# Reading a nanobody interface with a DUF151 domain-containing protein

We start with a nanobody of 124 residues, modelled against a DUF151 domain-containing protein. The target sequence may represent just one domain of that protein.

Starting nanobody: QVQLQESGGGLVQTGGSLRLSCKASGRTRRIFMMAWSRQAPGKQREFVASIILQNDGTYYSGSVKGRFTVSRDNAKETVYLQMNDLKPEDSAVYYCAALEPPPSRRSGTSFDYWGRGTQVTVSS

Target: MDVLIDSIRAVETPTGMVPVVLLAPRDDPESEAVFAIYVGVDEARSIARGQDAVDLPRPFTHDLFLDAIEELGGRVATVAVSDLEEGTYYADLELDTPRTEASLDARPSDAIALAARTGAPIAVDDDLFESESQNRQEFEDLAEIRELMRHE

In silico complex, binder last:
Amino acid sequence: MDVLIDSIRAVETPTGMVPVVLLAPRDDPESEAVFAIYVGVDEARSIARGQDAVDLPRPFTHDLFLDAIEELGGRVATVAVSDLEEGTYYADLELDTPRTEASLDARPSDAIALAARTGAPIAVDDDLFESESQNRQEFEDLAEIRELMRHE
Amino acid sequence: QVQLQESGGGLVQTGGSLRLSCKASGRTRRIFMMAWSRQAPGKQREFVASIILQNDGTYYSGSVKGRFTVSRDNAKETVYLQMNDLKPEDSAVYYCAALEPPPSRRSGTSFDYWGRGTQVTVSS
């Protein structure tokens, strides 16, 4: 199933704020079902910066990683959240390179951060989405991470 | 709808180790965070450690950082607290807690579910 980054929201917990990336079906962006990926604050910032096309004087890790891929003649072809093992989501980072197609195991947060920068398609395994998706209404009143990144 | 049961408490000497377990049962599929808190007699309950089940992200209070480790089993049904280099000030009732995805507008001021606690006593 192809998905879009719907939003990045902040879940407040007794121990602090936990960011969540919401993925909605590309063909039904208003769907009640969303796929939720909890990430660290730094990962959430990187994803949001990638979406906003923020240019910085020095590249962050994901910018440098993408620059390295492109300097070697490769590109990010697709990103897929494909598996849940031992309670952890796994992502595949599919690269086109001059010699071959390559598939790298990646954290969903890193793969999504690269997709946000490149416009590469994001997918979630159909069975995984069906079994693990949550109702959008559970998240609709949470603050968006961009609001918090504006500093006060 | 979620029940939490702690085990593994007991009496241990200073410098010793204990491993606490918390088994979650009931409708556990929606739990995204589990945590340990503790309460010593005459003191307020304090946060000890937490784990986010989707990504194994952990957080520790300053008083236990480097000595305690929170972890989980493969099925996300059991969370552990490994306590090393125990001190008399670690003596407390240890509580397991769990948090489901937030309802709309929920403040992050409390966990949704609590266990009954297990006693840890560290002797001099």

Every structure and effect described here is a model's prediction, plausible but untested by experiment.

All three of the binder's recognition loops, or CDRs, meet the target. In CDR1, F32 lies against target V11, T13, V18 and Y38, while R29 and R30 form salt bridges with target E132 and E138. In CDR2, I52 rests on target V18, and Q54 and N55 hydrogen-bond to the backbone of target Y38. In CDR3, L99, P102 and F111 cover target T13, V11 and P14, respectively. The binder's framework also contributes, with F47 on target T15 and R72 bonded to target E86 and T88.

## Round 1: L53F and G108Y

Binder L53, in CDR2, grazes target G87, and binder G108, in CDR3, skims target E12, T13 and P14. Is binding gained or reduced when both become aromatic?

Result: Reduced, the model predicts. The variant cannot be placed reliably, so we have no new contacts to read. The rings may be too bulky, but we cannot blame either mutation alone.

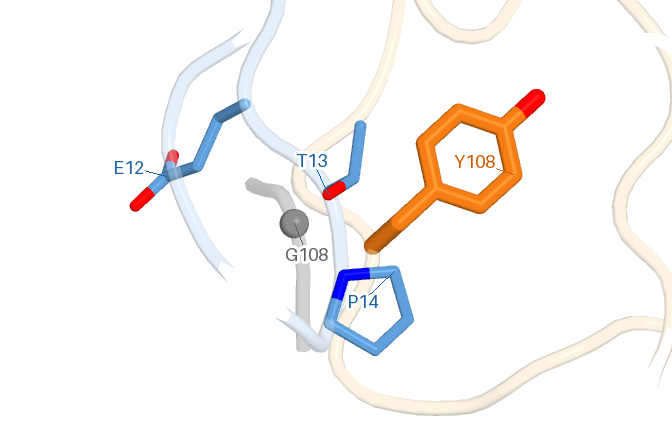
G108Y beside target E12, T13 and P14, with the old residue in gray, the new side chain in orange and target residues in blue. Throughout, dashed lines are the polar contacts of just the one model drawn; the discussion ignores those that don't recur across predictions.

## Round 2: L53D and F111A

Binder L53 sits at the edge of target G87, while binder F111, in CDR3, lies on target P14. Could an aspartate at 53 and an alanine at 111 give a tighter hold?

Result: No, the predicted hold is far looser, and no dependable pose emerges. Aromatic rings pair well with proline, so losing this one may be costly, although the new charge could also contribute.

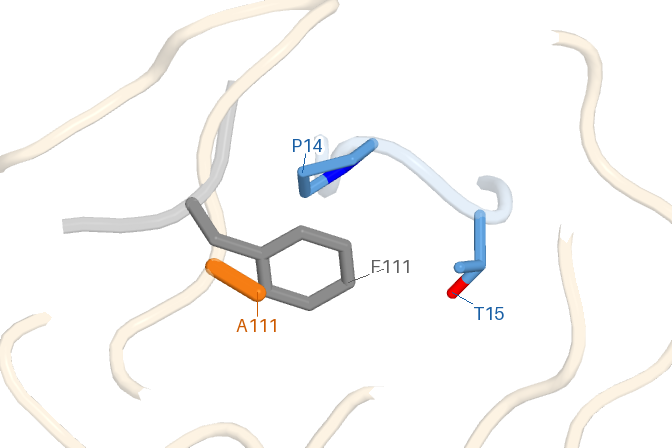
F111A with target P14 and T15.

## Round 3: I52T

Binder I52 makes a nonpolar contact with target V18. What's the binding verdict on threonine here?

Result: Unfavorable, with weaker binding expected. The model finds no trustworthy placement. Threonine is smaller and more polar, and probably makes a poorer partner for the valine.

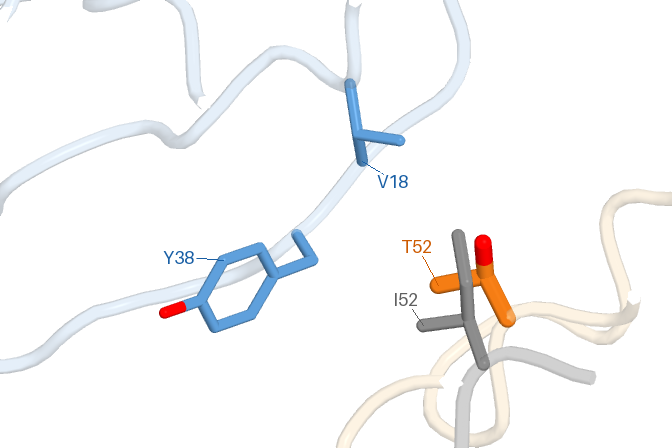
I52T with target V18 and Y38.

## Round 4: S107P

Binder S107, in CDR3, has no consistent contact with the target. What's your call on proline: keep, cut or indifferent?

Result: Indifferent; predicted binding is flat, and serine stays. The proline only brushes target E12, which is presumably too little to matter.

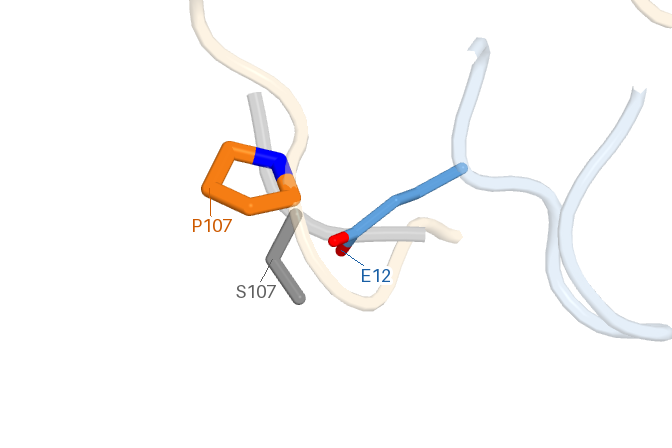
S107P near target E12.

## Round 5: N55I

Binder N55 hydrogen-bonds to the backbone of target Y38. True or false: would an isoleucine variant outperform the best design so far?

Result: False, the two are predicted to tie. Isoleucine trades the bond for packing against target Y38 and V39. Binder M33 gains contact with target T15, while binder Q54 loses its bond to target A36 and its contact with I37. The gains and losses may cancel.

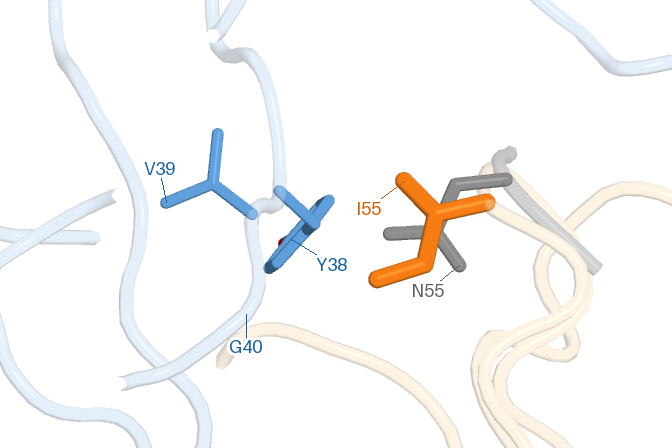
N55I with target Y38, V39 and G40.

## Round 6: L53D

Binder L53, lightly touching target G87, now changes by itself. Is binding gained or reduced with aspartate?

Result: Reduced, by prediction. The aspartate only grazes target G87 and T88, and the salt bridge from binder R30 to target E138 disappears. A charge without a partner may be unwelcome here. The drop is larger in round 2, which suggests that F111A adds damage of its own there.

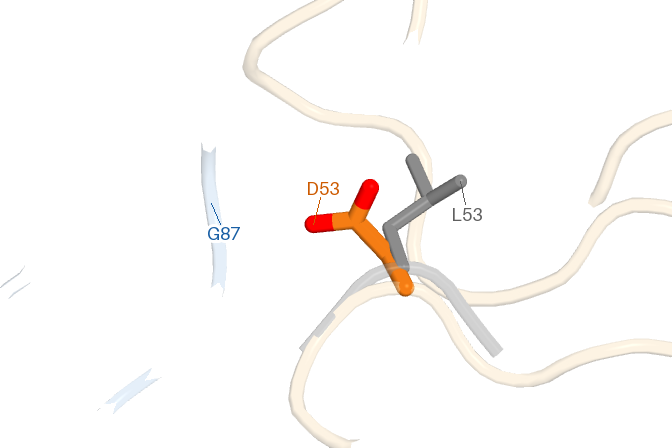
L53D near target G87.

## Round 7: N55D

We return to binder N55 and its bond to the backbone of target Y38. Could aspartate, similar in size but negatively charged, tighten the hold?

Result: Yes, the modelled hold is tighter, and N55D enters the best design so far. The aspartate nestles against target V39 and S109 and hydrogen-bonds to both the backbone and the side chain of that serine. Target S109 lies near the start of a helix, where exposed backbone NH groups commonly welcome a negative charge, and this is a likely reason for the gain.

Nearby, the backbone of binder L53 bonds to target T88, and binder I52 and M33 pick up target Y38 and T15. The gain comes even though binder R30 loses its salt bridge and binder Q54 lets go of target A36 and I37.

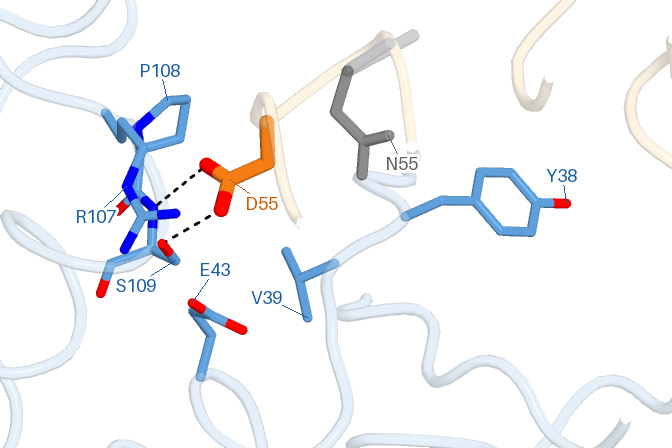
N55D among target Y38, V39, R107, P108 and S109.

## Round 8: S107P

With N55D in place, binder S107 just reaches target E12. What's the verdict on proline in this setting?

Result: Indifferent, with no real change in computed binding. Proline makes the same glancing contact, and serine is retained.

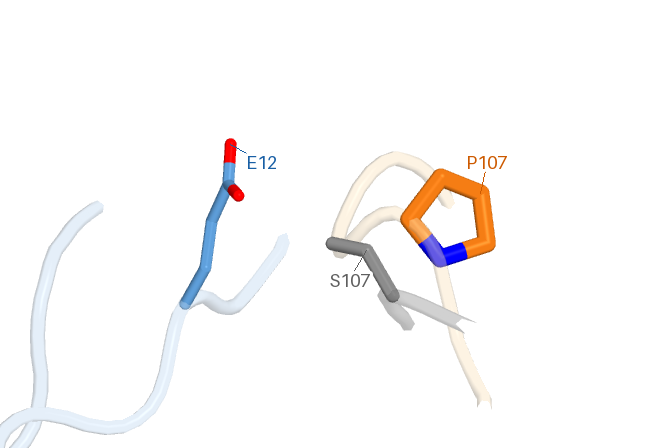
S107P alongside target E12.

## Round 9: G108S

Binder G108 skims target E12, T13 and P14. Is serine here a keep, a cut or a matter of indifference?

Result: Indifferent; expected binding is level, so glycine remains. A backbone-to-backbone hydrogen bond forms with target E12, but it may do little more than replace bonds to water.

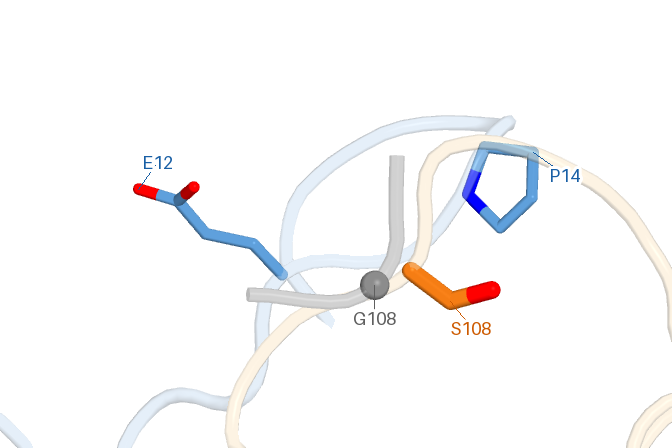
G108S with target E12 and P14.

## Round 10: D55Y

Binder D55 touches target V39 and hydrogen-bonds to target S109. Tyrosine would outperform it: true or false?

Result: False, it is predicted to underperform. Tyrosine spreads over target Y38, V39 and G40 and bonds to the V39 backbone, and binder F32 and P102 gain packing. However, the bonds to target S109 vanish, as do the backbone bonds from binder Q54 to target G87 and Y89. Extra surface apparently cannot replace those polar links.

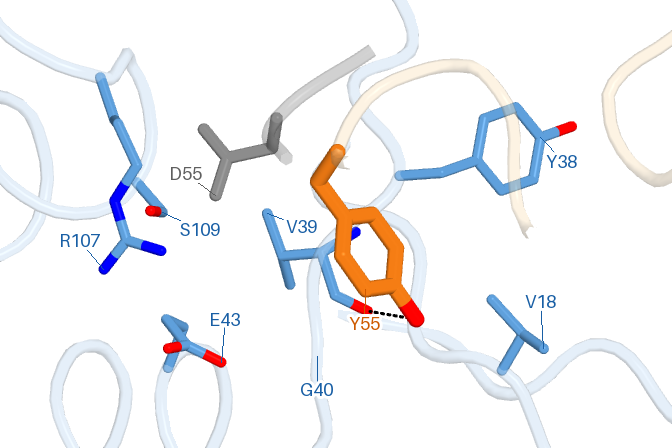
D55Y among target Y38, V39, G40 and S109.

## Round 11: P102G

Binder P102, in CDR3, now touches target V11 and Y38 only lightly. Does glycine gain or reduce binding?

Result: It reduces predicted binding. Glycine brushes target Y38 and E138. Elsewhere, binder R29 and D55 gain contacts, and binder K76 leaves target E86. These shifts do not clearly explain the loss; perhaps proline's rigidity helps shape the loop.

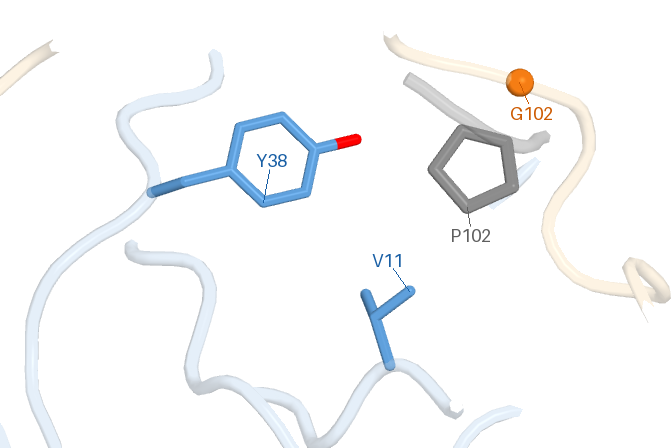
P102G with target V11 and Y38.

## Round 12: Y59R

Binder Y59, in CDR2, makes faint contact with target V41. Could arginine give a firmer grip?

Result: No, the computed grip stays similar, and we retain tyrosine. Arginine bonds to the backbone of target T15 while binder M33 loses contact with that same residue, possibly an even exchange.

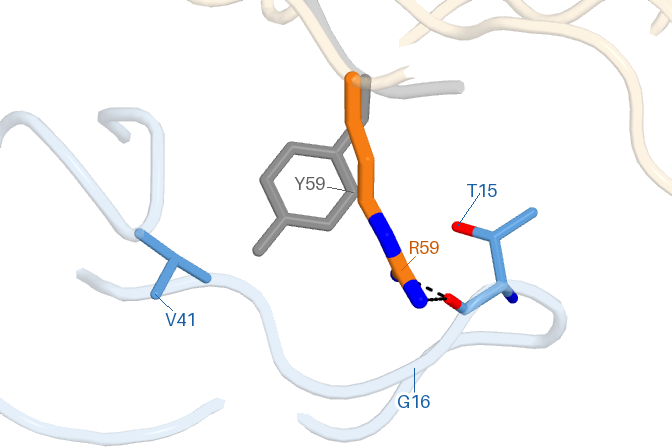
Y59R with target T15, G16 and V41.

## Round 13: S110T

Binder S110, in CDR3, sits at the fringe of target P14. What's the verdict on threonine?

Result: Indifferent, with no real change predicted, so serine stays. The contact remains marginal, and the extra methyl group seems to add nothing useful.

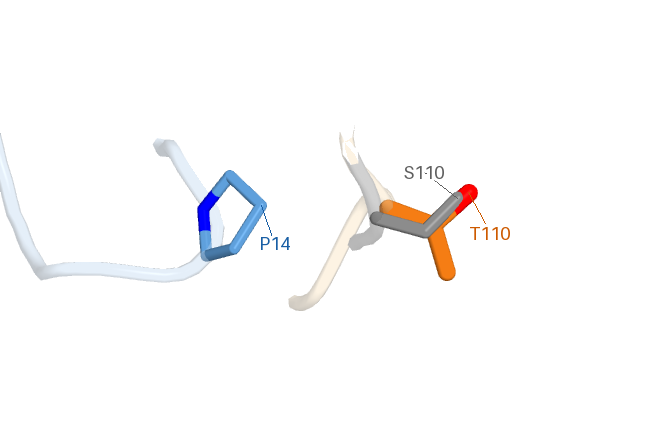
S110T near target P14.

## Round 14: Q54M

Binder Q54 lies against target Y38 and Y89, hydrogen-bonds to the Y38 backbone, and pairs its own backbone with target G87 and Y89. Your call on methionine: keep, cut or indifferent?

Result: Cut; modelled binding worsens. Methionine fits against target I37, Y38 and Y89, but the hydrogen bonds are gone, along with the one from binder L53 to target T88. Glutamine's amide probably positions this part of CDR2 for backbone bonding.

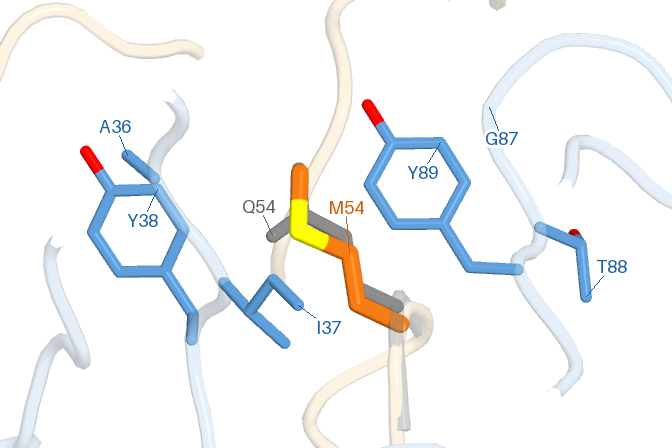
Q54M among target I37, Y38, G87, T88 and Y89.

## Round 15: I52L and D56G

In CDR2, binder I52 contacts target V18, Y38 and V39, while binder D56 grazes target T88 and R107. True or false: would leucine at 52 with glycine at 56 beat the best design so far?

Result: True, the pair is predicted to bind better, and both mutations carry forward. Leucine keeps target V18 and V39, and glycine makes no lasting contact. Binder M33 and Q54 lose their packing with target T15 and Y38, so the contacts do not explain the gain. Leucine may fit more comfortably, or glycine may relax the turn; we cannot separate the two.

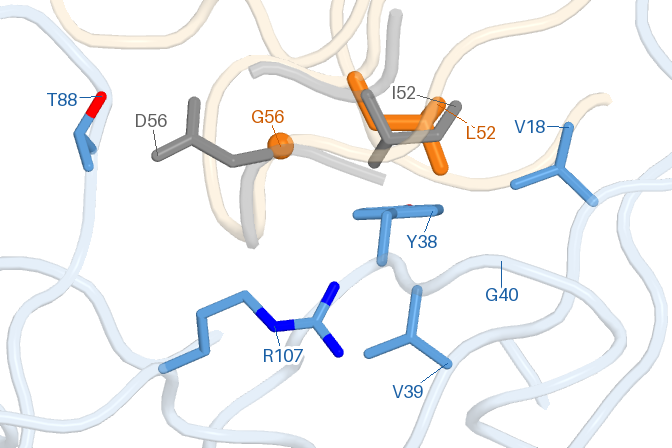
I52L and D56G with target V18, Y38, V39, T88 and R107.

## Round 16: D55P and T109S

Binder D55 holds target V39 and S109. The binder's own T109, in CDR3, just brushes target P14. Is binding gained or reduced with proline at 55 and serine at 109?

Result: Greatly reduced, the model predicts. Proline keeps only target V39, while the new serine still brushes target P14. Binder R29 loses its salt bridge to target E132, and binder L53 and Q54 lose bonds to target T88 and Y38. Proline, which cannot reproduce aspartate's side-chain bonds, is the likelier cause, though it is not tested alone.

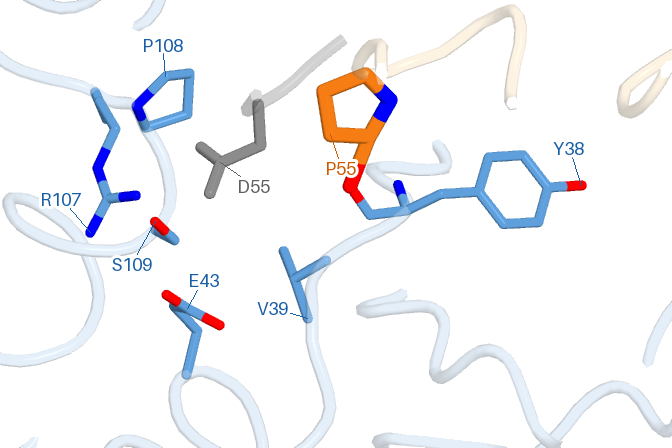
D55P among target Y38, V39, R107, P108 and S109.

## Round 17: P103K

Binder P103, in CDR3, rests against target E138 and F139. Could lysine give the binder a tighter hold?

Result: Yes, a tighter hold is predicted, and P103K is kept. The lysine itself finds no stable partner. Binder Y59 gains a bond to the backbone of target G40, while binder Q54 loses its backbone bond to target G87. The contacts offer no clear explanation. The loop may settle differently, or a positive charge may suit this acidic target.

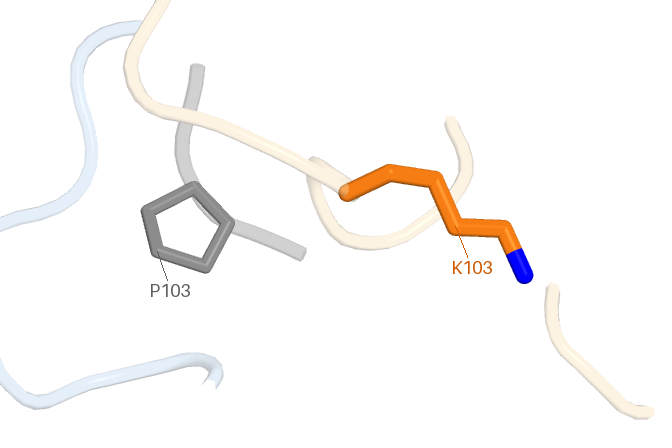
P103K, with the old binder laid onto the new pose and no target residue close enough to draw.

## The final design

The best design overall carries I52L, N55D, D56G and P103K. It is predicted to bind far better than the starting nanobody, and its interface is modelled with confidence.

Final sequence: QVQLQESGGGLVQTGGSLRLSCKASGRTRRIFMMAWSRQAPGKQREFVASILLQDGGTYYSGSVKGRFTVSRDNAKETVYLQMNDLKPEDSAVYYCAALEPPKSRRSGTSFDYWGRGTQVTVSS

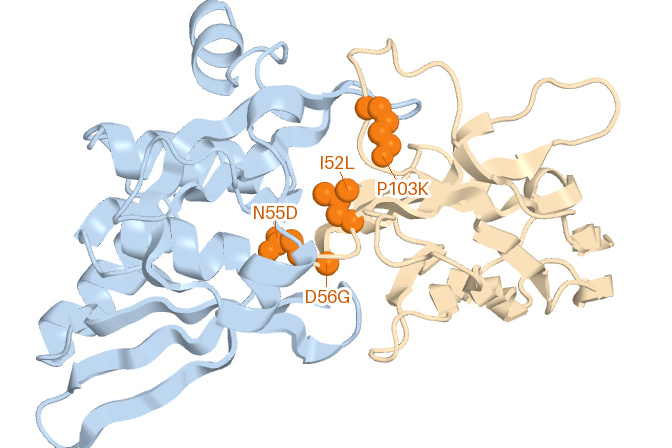
The whole final complex, with the target in pale blue, the binder in pale orange and the side chains that differ from the start as orange spheres.

## What does this target want from a binder?

The predictions favor an interface built around the binder's CDR2. Position 55 does best with aspartate, bonded to target S109 near the start of a helix. Position 54 prefers glutamine to methionine, with bonds to the backbone of target Y38 and Y89. Position 52 suits a nonpolar side chain against target V18 and V39, and leucine there is favored in combination with glycine at 56.

Around that core, the favored design keeps binder R29 beside acidic target D83 and E132, aromatic F32 and F111 on target Y38 and P14, and framework R72 bonded to target E86 and T88. In the binder's CDR3, the model prefers proline to glycine at 102, but lysine to proline at 103. The modest changes tried at 107, 108 and 110 make little predicted difference.

The predictions discourage threonine at binder position 52, aspartate at 53 and, less directly, removing the ring at 111. Above all, they argue against trading the hydrogen bonds of binder Q54 and D55 for nonpolar bulk.